Q: What is the target, and where is the site?

A: It is a TfoX N-terminal domain-containing protein from the Terrabacteria group, possibly a single domain. The site spans several strands and their neighbouring loops.

Q: Here is the target sequence: MELQALRQHLEEAAEQAAPGVPLSFRAMFGGLAAYAYGQVFASLSDVGLALKLPAQAQAALLEEAGAKRLQYDPGSPPSKQYVVVPEGFLARPEALAPWVKASLEHVAGLPPKARRR

And the starting design, an 89-residue minibinder: NKEIELDEELKEEIKSRLAKILHYIISPEEFGPMFDYEEAIEDLKYILKKLDQIPKNEKNKEWVEEMKKHAKEMIEELKEEKKEEKEKQ

Structure prediction before any mutation:
């Protein structure tokens, strides 16, 4: 799926999940990292759309056919925090939005990245 | 069709070398303790060298230029993050 289509699907689901929450995006070599609340919560790439989720939501999403842990390269360990959503969810905001909401709520509770002073 | 195969093999090599950097960007709490800024910068410089060696054609020239731009930007970002990390410790 094209990167801009992934971004549009994420933005539509996020507006449904948490209206008015600003998103920002960082370029990542043919992909995007998506941020909310100053925290990265999603990866958009040729691997798909992956969401950072709490452990309970990860387990629930991984039960869906086509979901998998994020892995940019077969030689890398799979992420313990990110799950790639099934491709069939991307064009269906009602299917995607609950997971985006869980991701946004999860990262809203994380400490700021700049806490290392 | 060698040009197509070369582009695909090079894209896979670049993706493989980038994987640790990408995982660090999206999950620094998970991958940060083992992340080596100097190694990552060296990998990006290697990627720039490989990109300079590609015979350019209409199919790849925009992709090559974009990858070079991103690699140069990432080198500067990693240098800045390394500096900020030391100043905060």
């Amino acid at each position: 799926m094209e990167l801009q289509a992934l971004r549009q699907h994420l933005e539509e689901a996020a507006e449904q999940a948490a209206p008015g929450v600003p998103l920002s995006f960082r370029a990542m070599f043919g992909g995007l990292a998506a941020y909310a609340y100053g925290q990265v919560f999603a990866s958009l790439s040729d691997v798909g759309l992956a969401l950072k989720l709490p452990a309970q939501a990860q387990a629930a999403l991984l039960e869906e056919a086509g979901a998998k842990r994020l892995q940019y390269d077969p030689g890398s360990p799979p992420s313990k925090q990110y799950v790639v959503v099934p491709e069939g969810f991307l064009a269906r905001p009602e299917a995607l939005a609950p997971w985006v909401k869980a991701s946004l709520e999860h990262v809203a509770g994380l400490p700021p990245k700049a806490r290392r002073r | 069709n060698k040009e197509i195969e070369l582009d695909e093999e090079l894209k896979e090599e670049i993706k493989s070398r980038l994987a640790k950097i990408l995982h660090y960007i999206i999950s620094p709490e998970e991958f940060g303790p083992m992340f080596d800024y100097e190694e990552a910068i060296e990998d990006l410089k290697y990627i720039l060298k490989k990109l300079d060696q590609i015979p350019k054609n209409e199919k790849n020239k925009e992709w090559v230029e974009e990858m070079k731009k991103h690699a140069k930007e990432m080198i500067e970002e990693l240098k800045e993050e390394k500096k900020e990390e030391k100043e905060k410790q």

What is the evidence?

A: Every structure and binding verdict here comes from computation, not experiment. All mutations are in the binder, and each variant is built on the running best and compared with it.

Q: Binder H23 rests against target L70 and Y72, while binder E30 hydrogen-bonds to target S79 and the K80 backbone. How do H23F and E30S affect the predicted favourability of binding?

A: It drops sharply, and no reliable pose emerges. Serine may be too short to reach that loop, or phenylalanine too bulky.

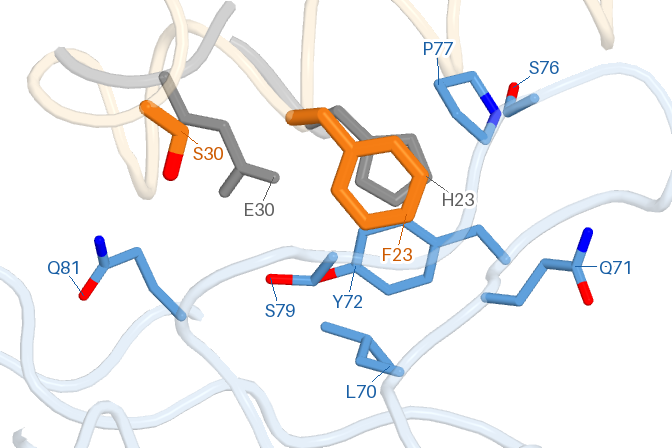
H23F and E30S near target L70, Y72 and S79, with old side chains gray, new ones orange and target residues blue. The close-ups each come from a single predicted structure, whose polar contacts are dashed; the text follows the consensus of the predictions, so the two can differ.

Q: Binder E29 and E81 form salt bridges with target K52 and R26, respectively. Do E29Y and E81I hurt predicted binding?

A: Yes, it worsens. The tyrosine only grazes the target, the isoleucine has no lasting contact, and the binder shifts. Losing both charge pairs is the likely cost.

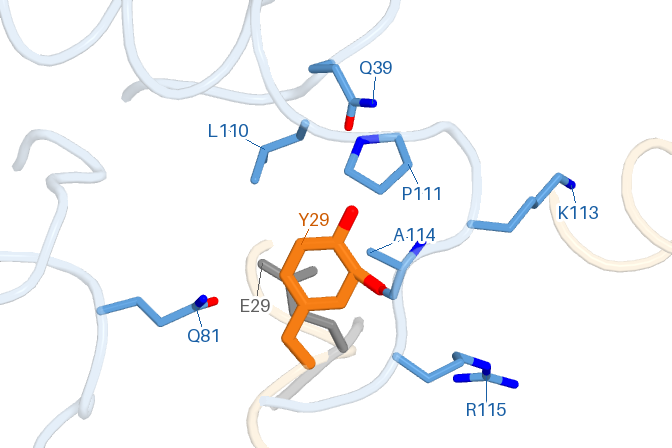
E29Y near target Q39, Q81 and L110.

Q: Binder S27, in a loop, sits against target Y82; binder E85 has no stable contact. Rate S27R with E85R.

A: Very harmful, most likely: the model finds no convincing pose. Arginine may crowd the loop, and added positive charge may suit this lysine- and arginine-bearing site poorly.

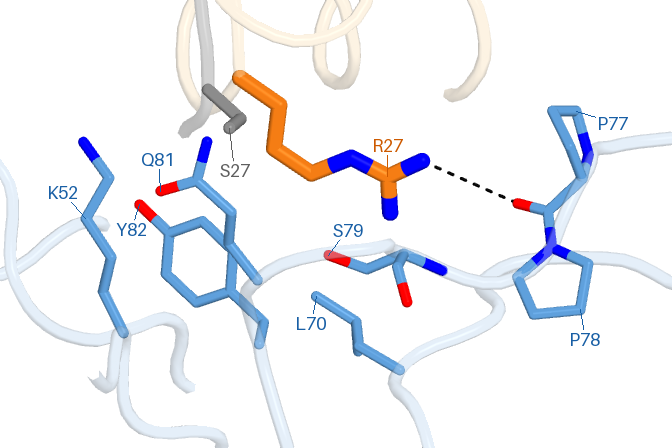
S27R near target K52, Q81 and Y82.

Q: Binder L18 touches target F29, and binder E77 pairs with target R26. L18K with E77Y: keep or toss?

A: Either; predicted binding barely moves, so the starting design stays. The lysine still contacts target F29 and hydrogen-bonds to its backbone, while the tyrosine lies against target R26. These contacts may offset the lost salt bridge.

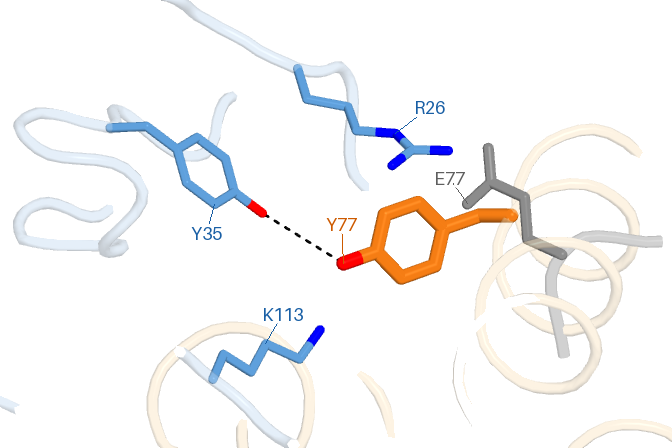
E77Y near target R26, Y35 and K113.

Q: Binder E29 and E81 hold their salt bridges, and binder F31 brushes target P77 and S79. What do E29A, F31Y and E81R do to predicted favourability?

A: It goes down. The new side chains make little contact, and the pose moves. Again both salt bridges disappear, which probably matters.

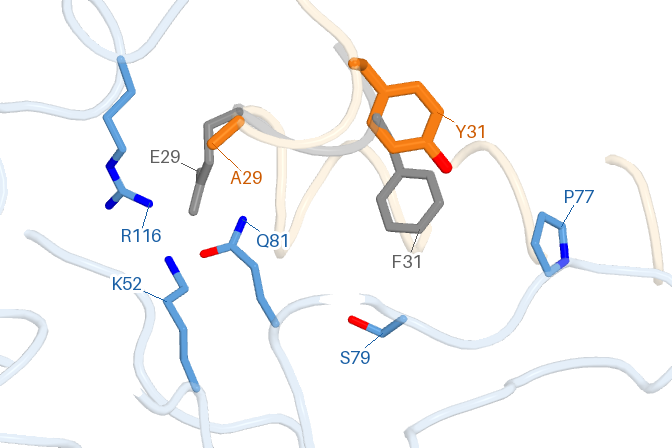
E29A and F31Y near target K52, P77 and Q81.

Q: Binder L22 nestles against target M28, F29 and Y72, and binder S27 against target Y82. Do L22V and S27T hurt?

A: No, predicted binding is essentially unchanged, and neither is adopted. Valine loses target M28 but keeps both rings; threonine adds target Q81. These modest size changes seem tolerable together.

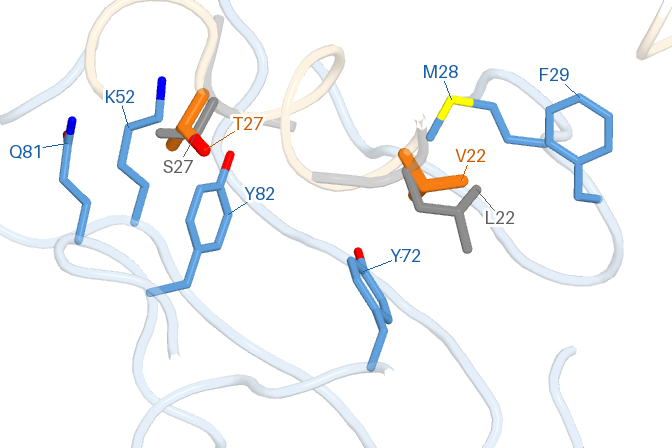
L22V and S27T near target M28, F29, Y72 and Y82.

Q: Binder A19 skims target Y72, E30 holds the target's S79 loop, and E85 has no regular partner. Rate A19I, E30K and E85V.

A: Very harmful, by prediction, with no dependable pose. A lysine beside target K80 could be repelled, though the larger isoleucine could also interfere.

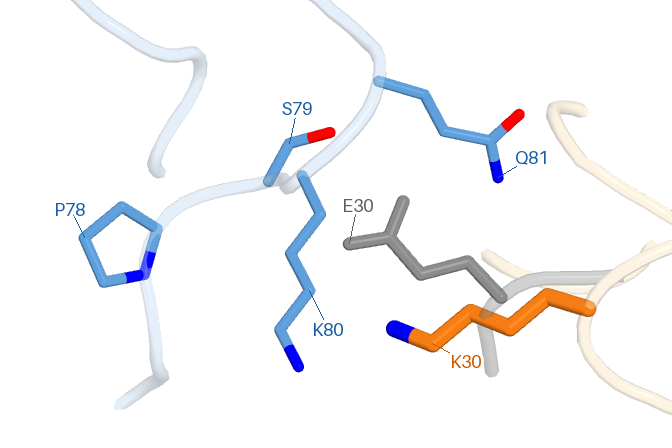
E30K near target S79, K80 and Q81.

Q: Binder I26, ending helix 1, sits among target M28, V40, L70, Y72 and Y82. Binder M74, in helix 4, touches target F29. I26V with M74Y: keep or toss?

A: Keep; predicted binding improves greatly, making this the running best. Valine gives up target L70 but retains the other contacts, including a backbone hydrogen bond to target Y82. Tyrosine spreads over target R26, M28 and F29, hydrogen-bonding to R26 and the target's A27 backbone. A large ring with a hydroxyl plausibly suits this mixed surface, although neither mutation appears alone.

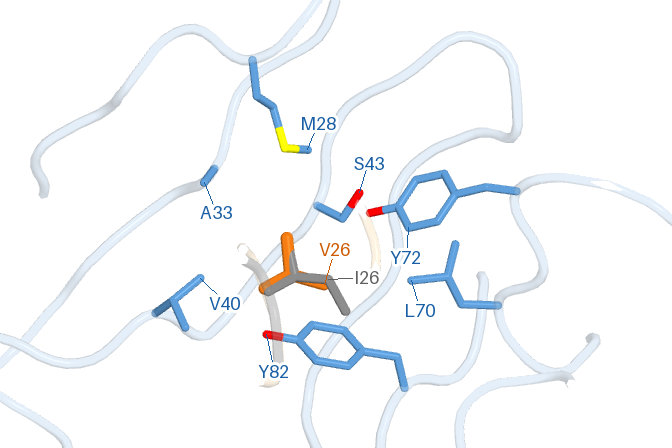
I26V among target M28, V40, L70, Y72 and Y82.

Q: Binder V26 now occupies that hydrophobic patch, and binder E77 pairs with target R26. How do V26I and E77A affect predicted favourability?

A: It falls steeply. Isoleucine misses target M28, and alanine hardly reaches target R26. The pose shifts, breaking the salt bridge from binder K15 to target D46. Unlike the earlier tyrosine at 77, alanine probably offers little to replace the charge pair, but the isoleucine may share the blame.

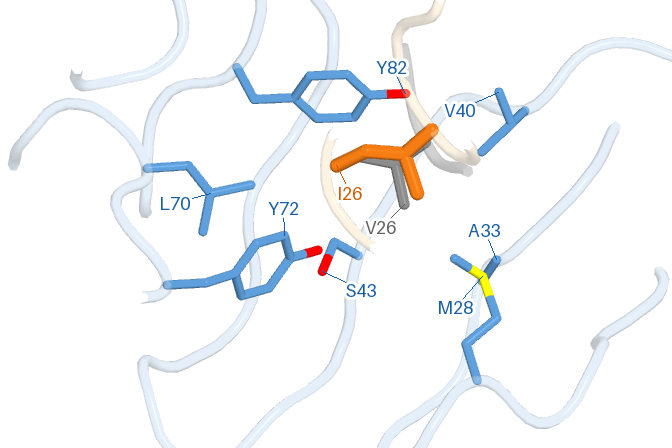
V26I among target M28, V40, Y72 and Y82.

Q: Binder V26 and E30 hold the hydrophobic patch and the target's S79 loop; binder Y37 has no consistent contact. Do V26A, E30A and Y37F hurt?

A: Yes, predicted binding suffers badly, and the pose is uncertain. The alanines probably strip hydrophobic packing and hydrogen bonds at once.

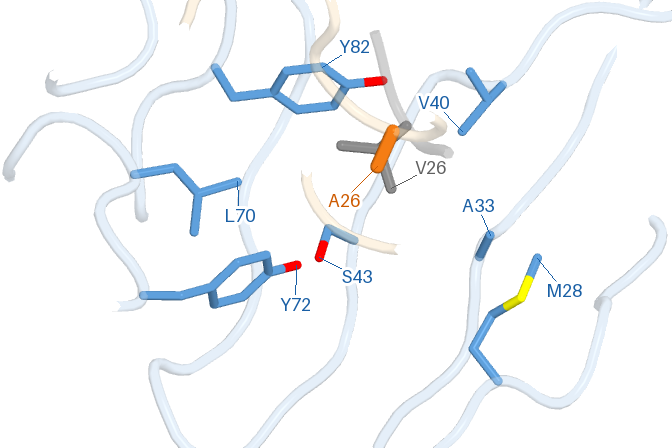
V26A among target M28, V40, Y72 and Y82.

Q: Binder I25 touches target M28. Binder H70 contacts target A27 and F29, hydrogen-bonding to the latter's backbone. Rate I25Y with H70I.

A: Very harmful, most likely. The tyrosine meets target R26 instead, and the isoleucine touches target M28 and F29 without the hydrogen bond. Binder Y74 also loses both its hydrogen bonds, suggesting that this polar network matters.

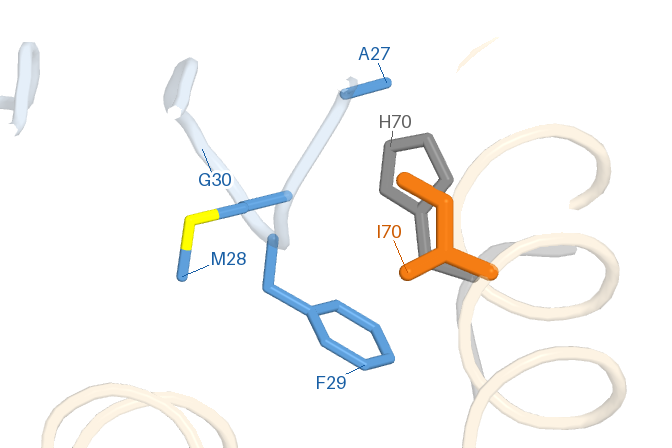
H70I near target A27, M28 and F29.

Q: Binder Y24 has no lasting target contact, and binder E77 pairs with target R26. Y24F with E77D: keep or toss?

A: Toss; predicted binding worsens. Phenylalanine stays off the interface, while aspartate keeps the salt bridge and adds another with target R117. The contacts don't explain the decline.

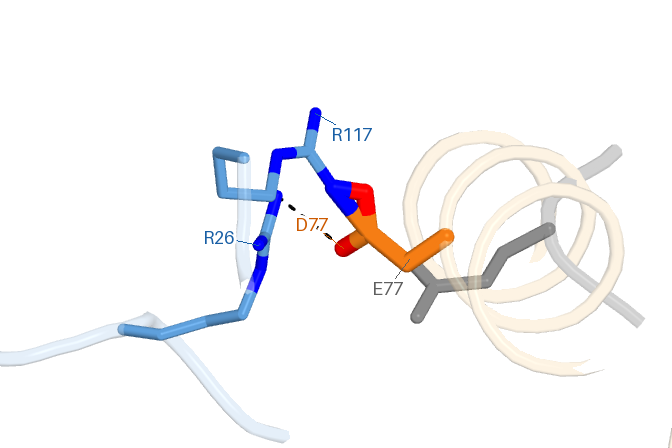
E77D near target R26 and R117.

Q: Binder E29 pairs with target K52, and binder L44, in helix 3, touches target F29. What do E29Y and L44D do to predicted favourability?

A: It plunges, leaving no trustworthy pose. Besides removing a salt bridge, this puts a charge where leucine met an aromatic ring, which may also destabilize the binder's fold.

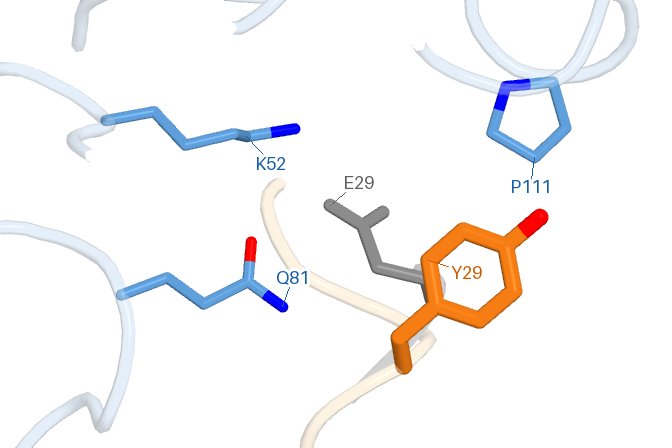
E29Y near target K52, Q81 and P111.

Q: Binder A19 touches target Y72, E30 holds the target's S79 loop, and M67 touches target F29. Do A19G, E30D and M67R hurt?

A: No, predicted binding is about the same, so the running best stands. Glycine makes little contact, and aspartate trades the earlier loop bonds for one to target Q81. Arginine still touches target F29 and adds a backbone hydrogen bond, perhaps compensating.

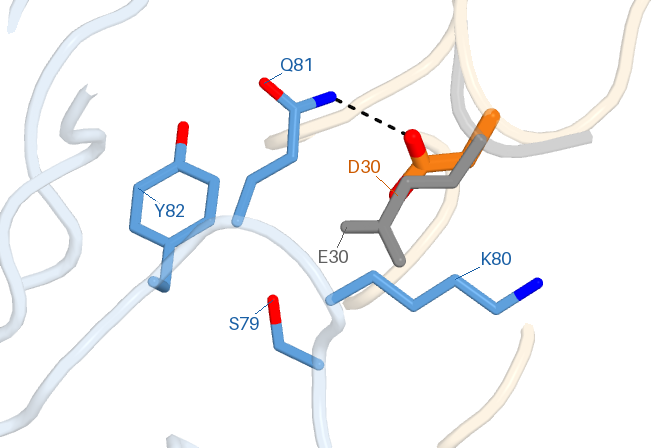
E30D near target S79, K80 and Q81.

Q: Binder I21 grazes target F29, E30 holds the target's S79 loop, and Y74 spans target R26 through F29. Rate I21L, E30N and Y74R.

A: Very harmful, by prediction; the binder finds no clear placement. Arginine removes the ring and brings a like charge toward target R26, while asparagine removes an acid. Either could be responsible.

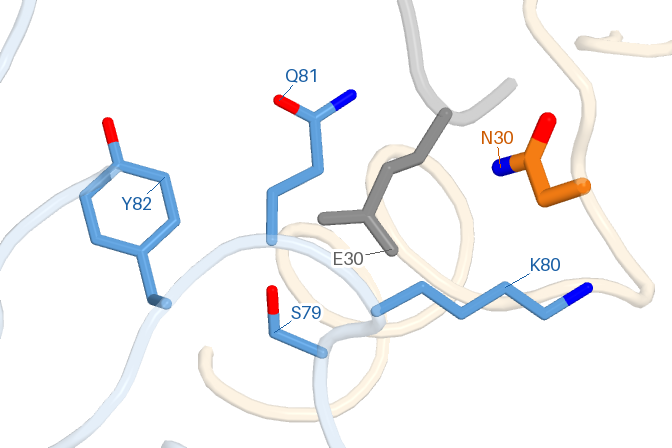
E30N near target S79, K80 and Q81, with the variant laid onto the earlier design's pose.

Q: Binder L22 lies against target M28, F29 and Y72; binder E81 and E85 currently lack stable contacts. L22H, E81Q and E85M: keep or toss?

A: Toss; predicted binding is far worse, with no credible pose. Polar histidine probably suits those hydrophobic neighbours poorly, though two acids also vanish.

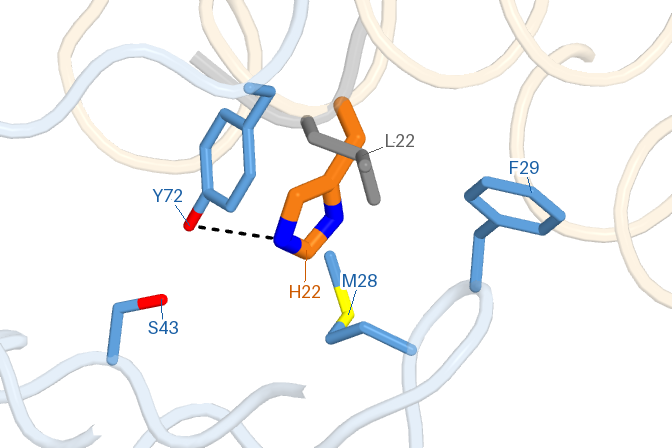
L22H near target M28, F29 and Y72.

Q: Binder P28 starts helix 2 without a regular target contact, close to E30 and its loop bonds. How do P28A and E30D affect predicted favourability?

A: It drops sharply, and the pose is unresolved. E30D was tolerated in other company, so proline's rigidity may help position this helix, or the earlier partners may have masked aspartate's cost.

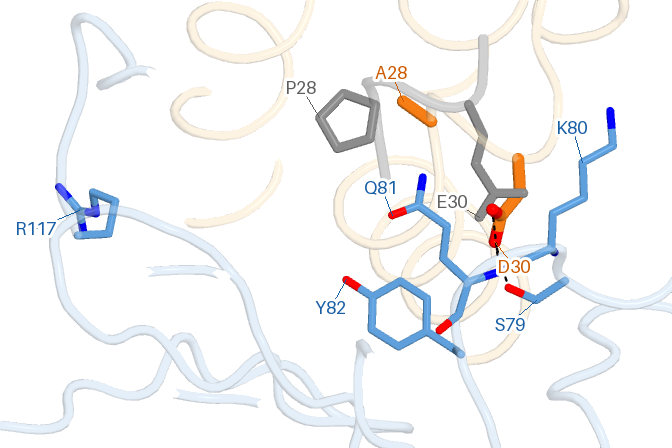
P28A and E30D near target S79, K80, Q81 and R117.

Q: Binder E29 pairs with target K52, while binder Y37 and E85 make no persistent contact. Do E29M, Y37Q and E85M hurt?

A: Yes, predicted binding is much weaker, with no reliable pose. Methionine cannot form the salt bridge, a plausible cause, although replacing Y37 might disturb the binder itself.

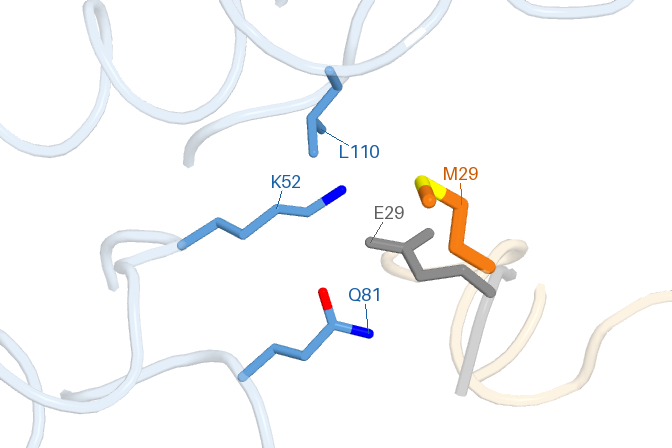
E29M near target K52, Q81 and L110.

Q: Binder I14 has no stable target contact, L22 meets target M28, F29 and Y72, and H70 hydrogen-bonds to the target's F29 backbone. Rate I14M, L22M and H70D.

A: Beneficial, most likely, and this becomes the running best. M14 stays off the interface, M22 keeps leucine's partners, and D70 preserves the hydrogen bond. Binder H23 gains target L70 and Q71 but loses S79. Flexible methionine may fit more comfortably, but the similar contacts leave the cause unclear.

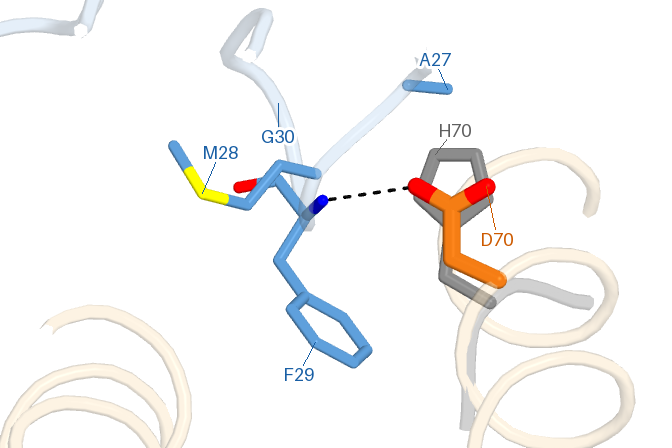
H70D near target A27, F29 and G30.

Q: Which design is best overall?

A: That last variant, carrying I14M, L22M, I26V, H70D and M74Y. It is predicted to bind far better than the start, with a confidently modelled interface.

Its sequence is: NKEIELDEELKEEMKSRLAKIMHYIVSPEEFGPMFDYEEAIEDLKYILKKLDQIPKNEKNKEWVEEMKKDAKEYIEELKEEKKEEKEKQ

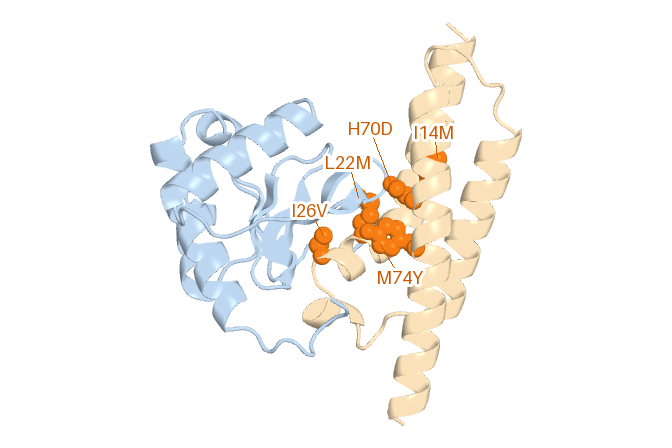
The final complex, with the target pale blue, the binder pale orange and side chains that differ from the start as orange spheres.

Q: What does this target want from a binder?

A: The predictions favor hydrophobic cover over target M28, F29, V40, Y72 and Y82: methionine or leucine at binder 22 and valine at 26, supported by binder L18, I25, L44 and M67. They also favor tyrosine at binder 74, reaching target R26 and A27, and a side chain at binder 70 that can hydrogen-bond to the target's F29 backbone.

Around that core, they favor glutamates at binder 29 for target K52, at 30 for the target's S79 loop and at 77 for target R26. The best design also retains binder K15 opposite target D46, a small residue at 27 and proline at 28.

They disfavor polar replacements at binder 22 or 44, alanine at 26, positive charge at 27, 30 or 74, and losing the acid at 29. Since every variant combines mutations, these individual preferences remain inferences.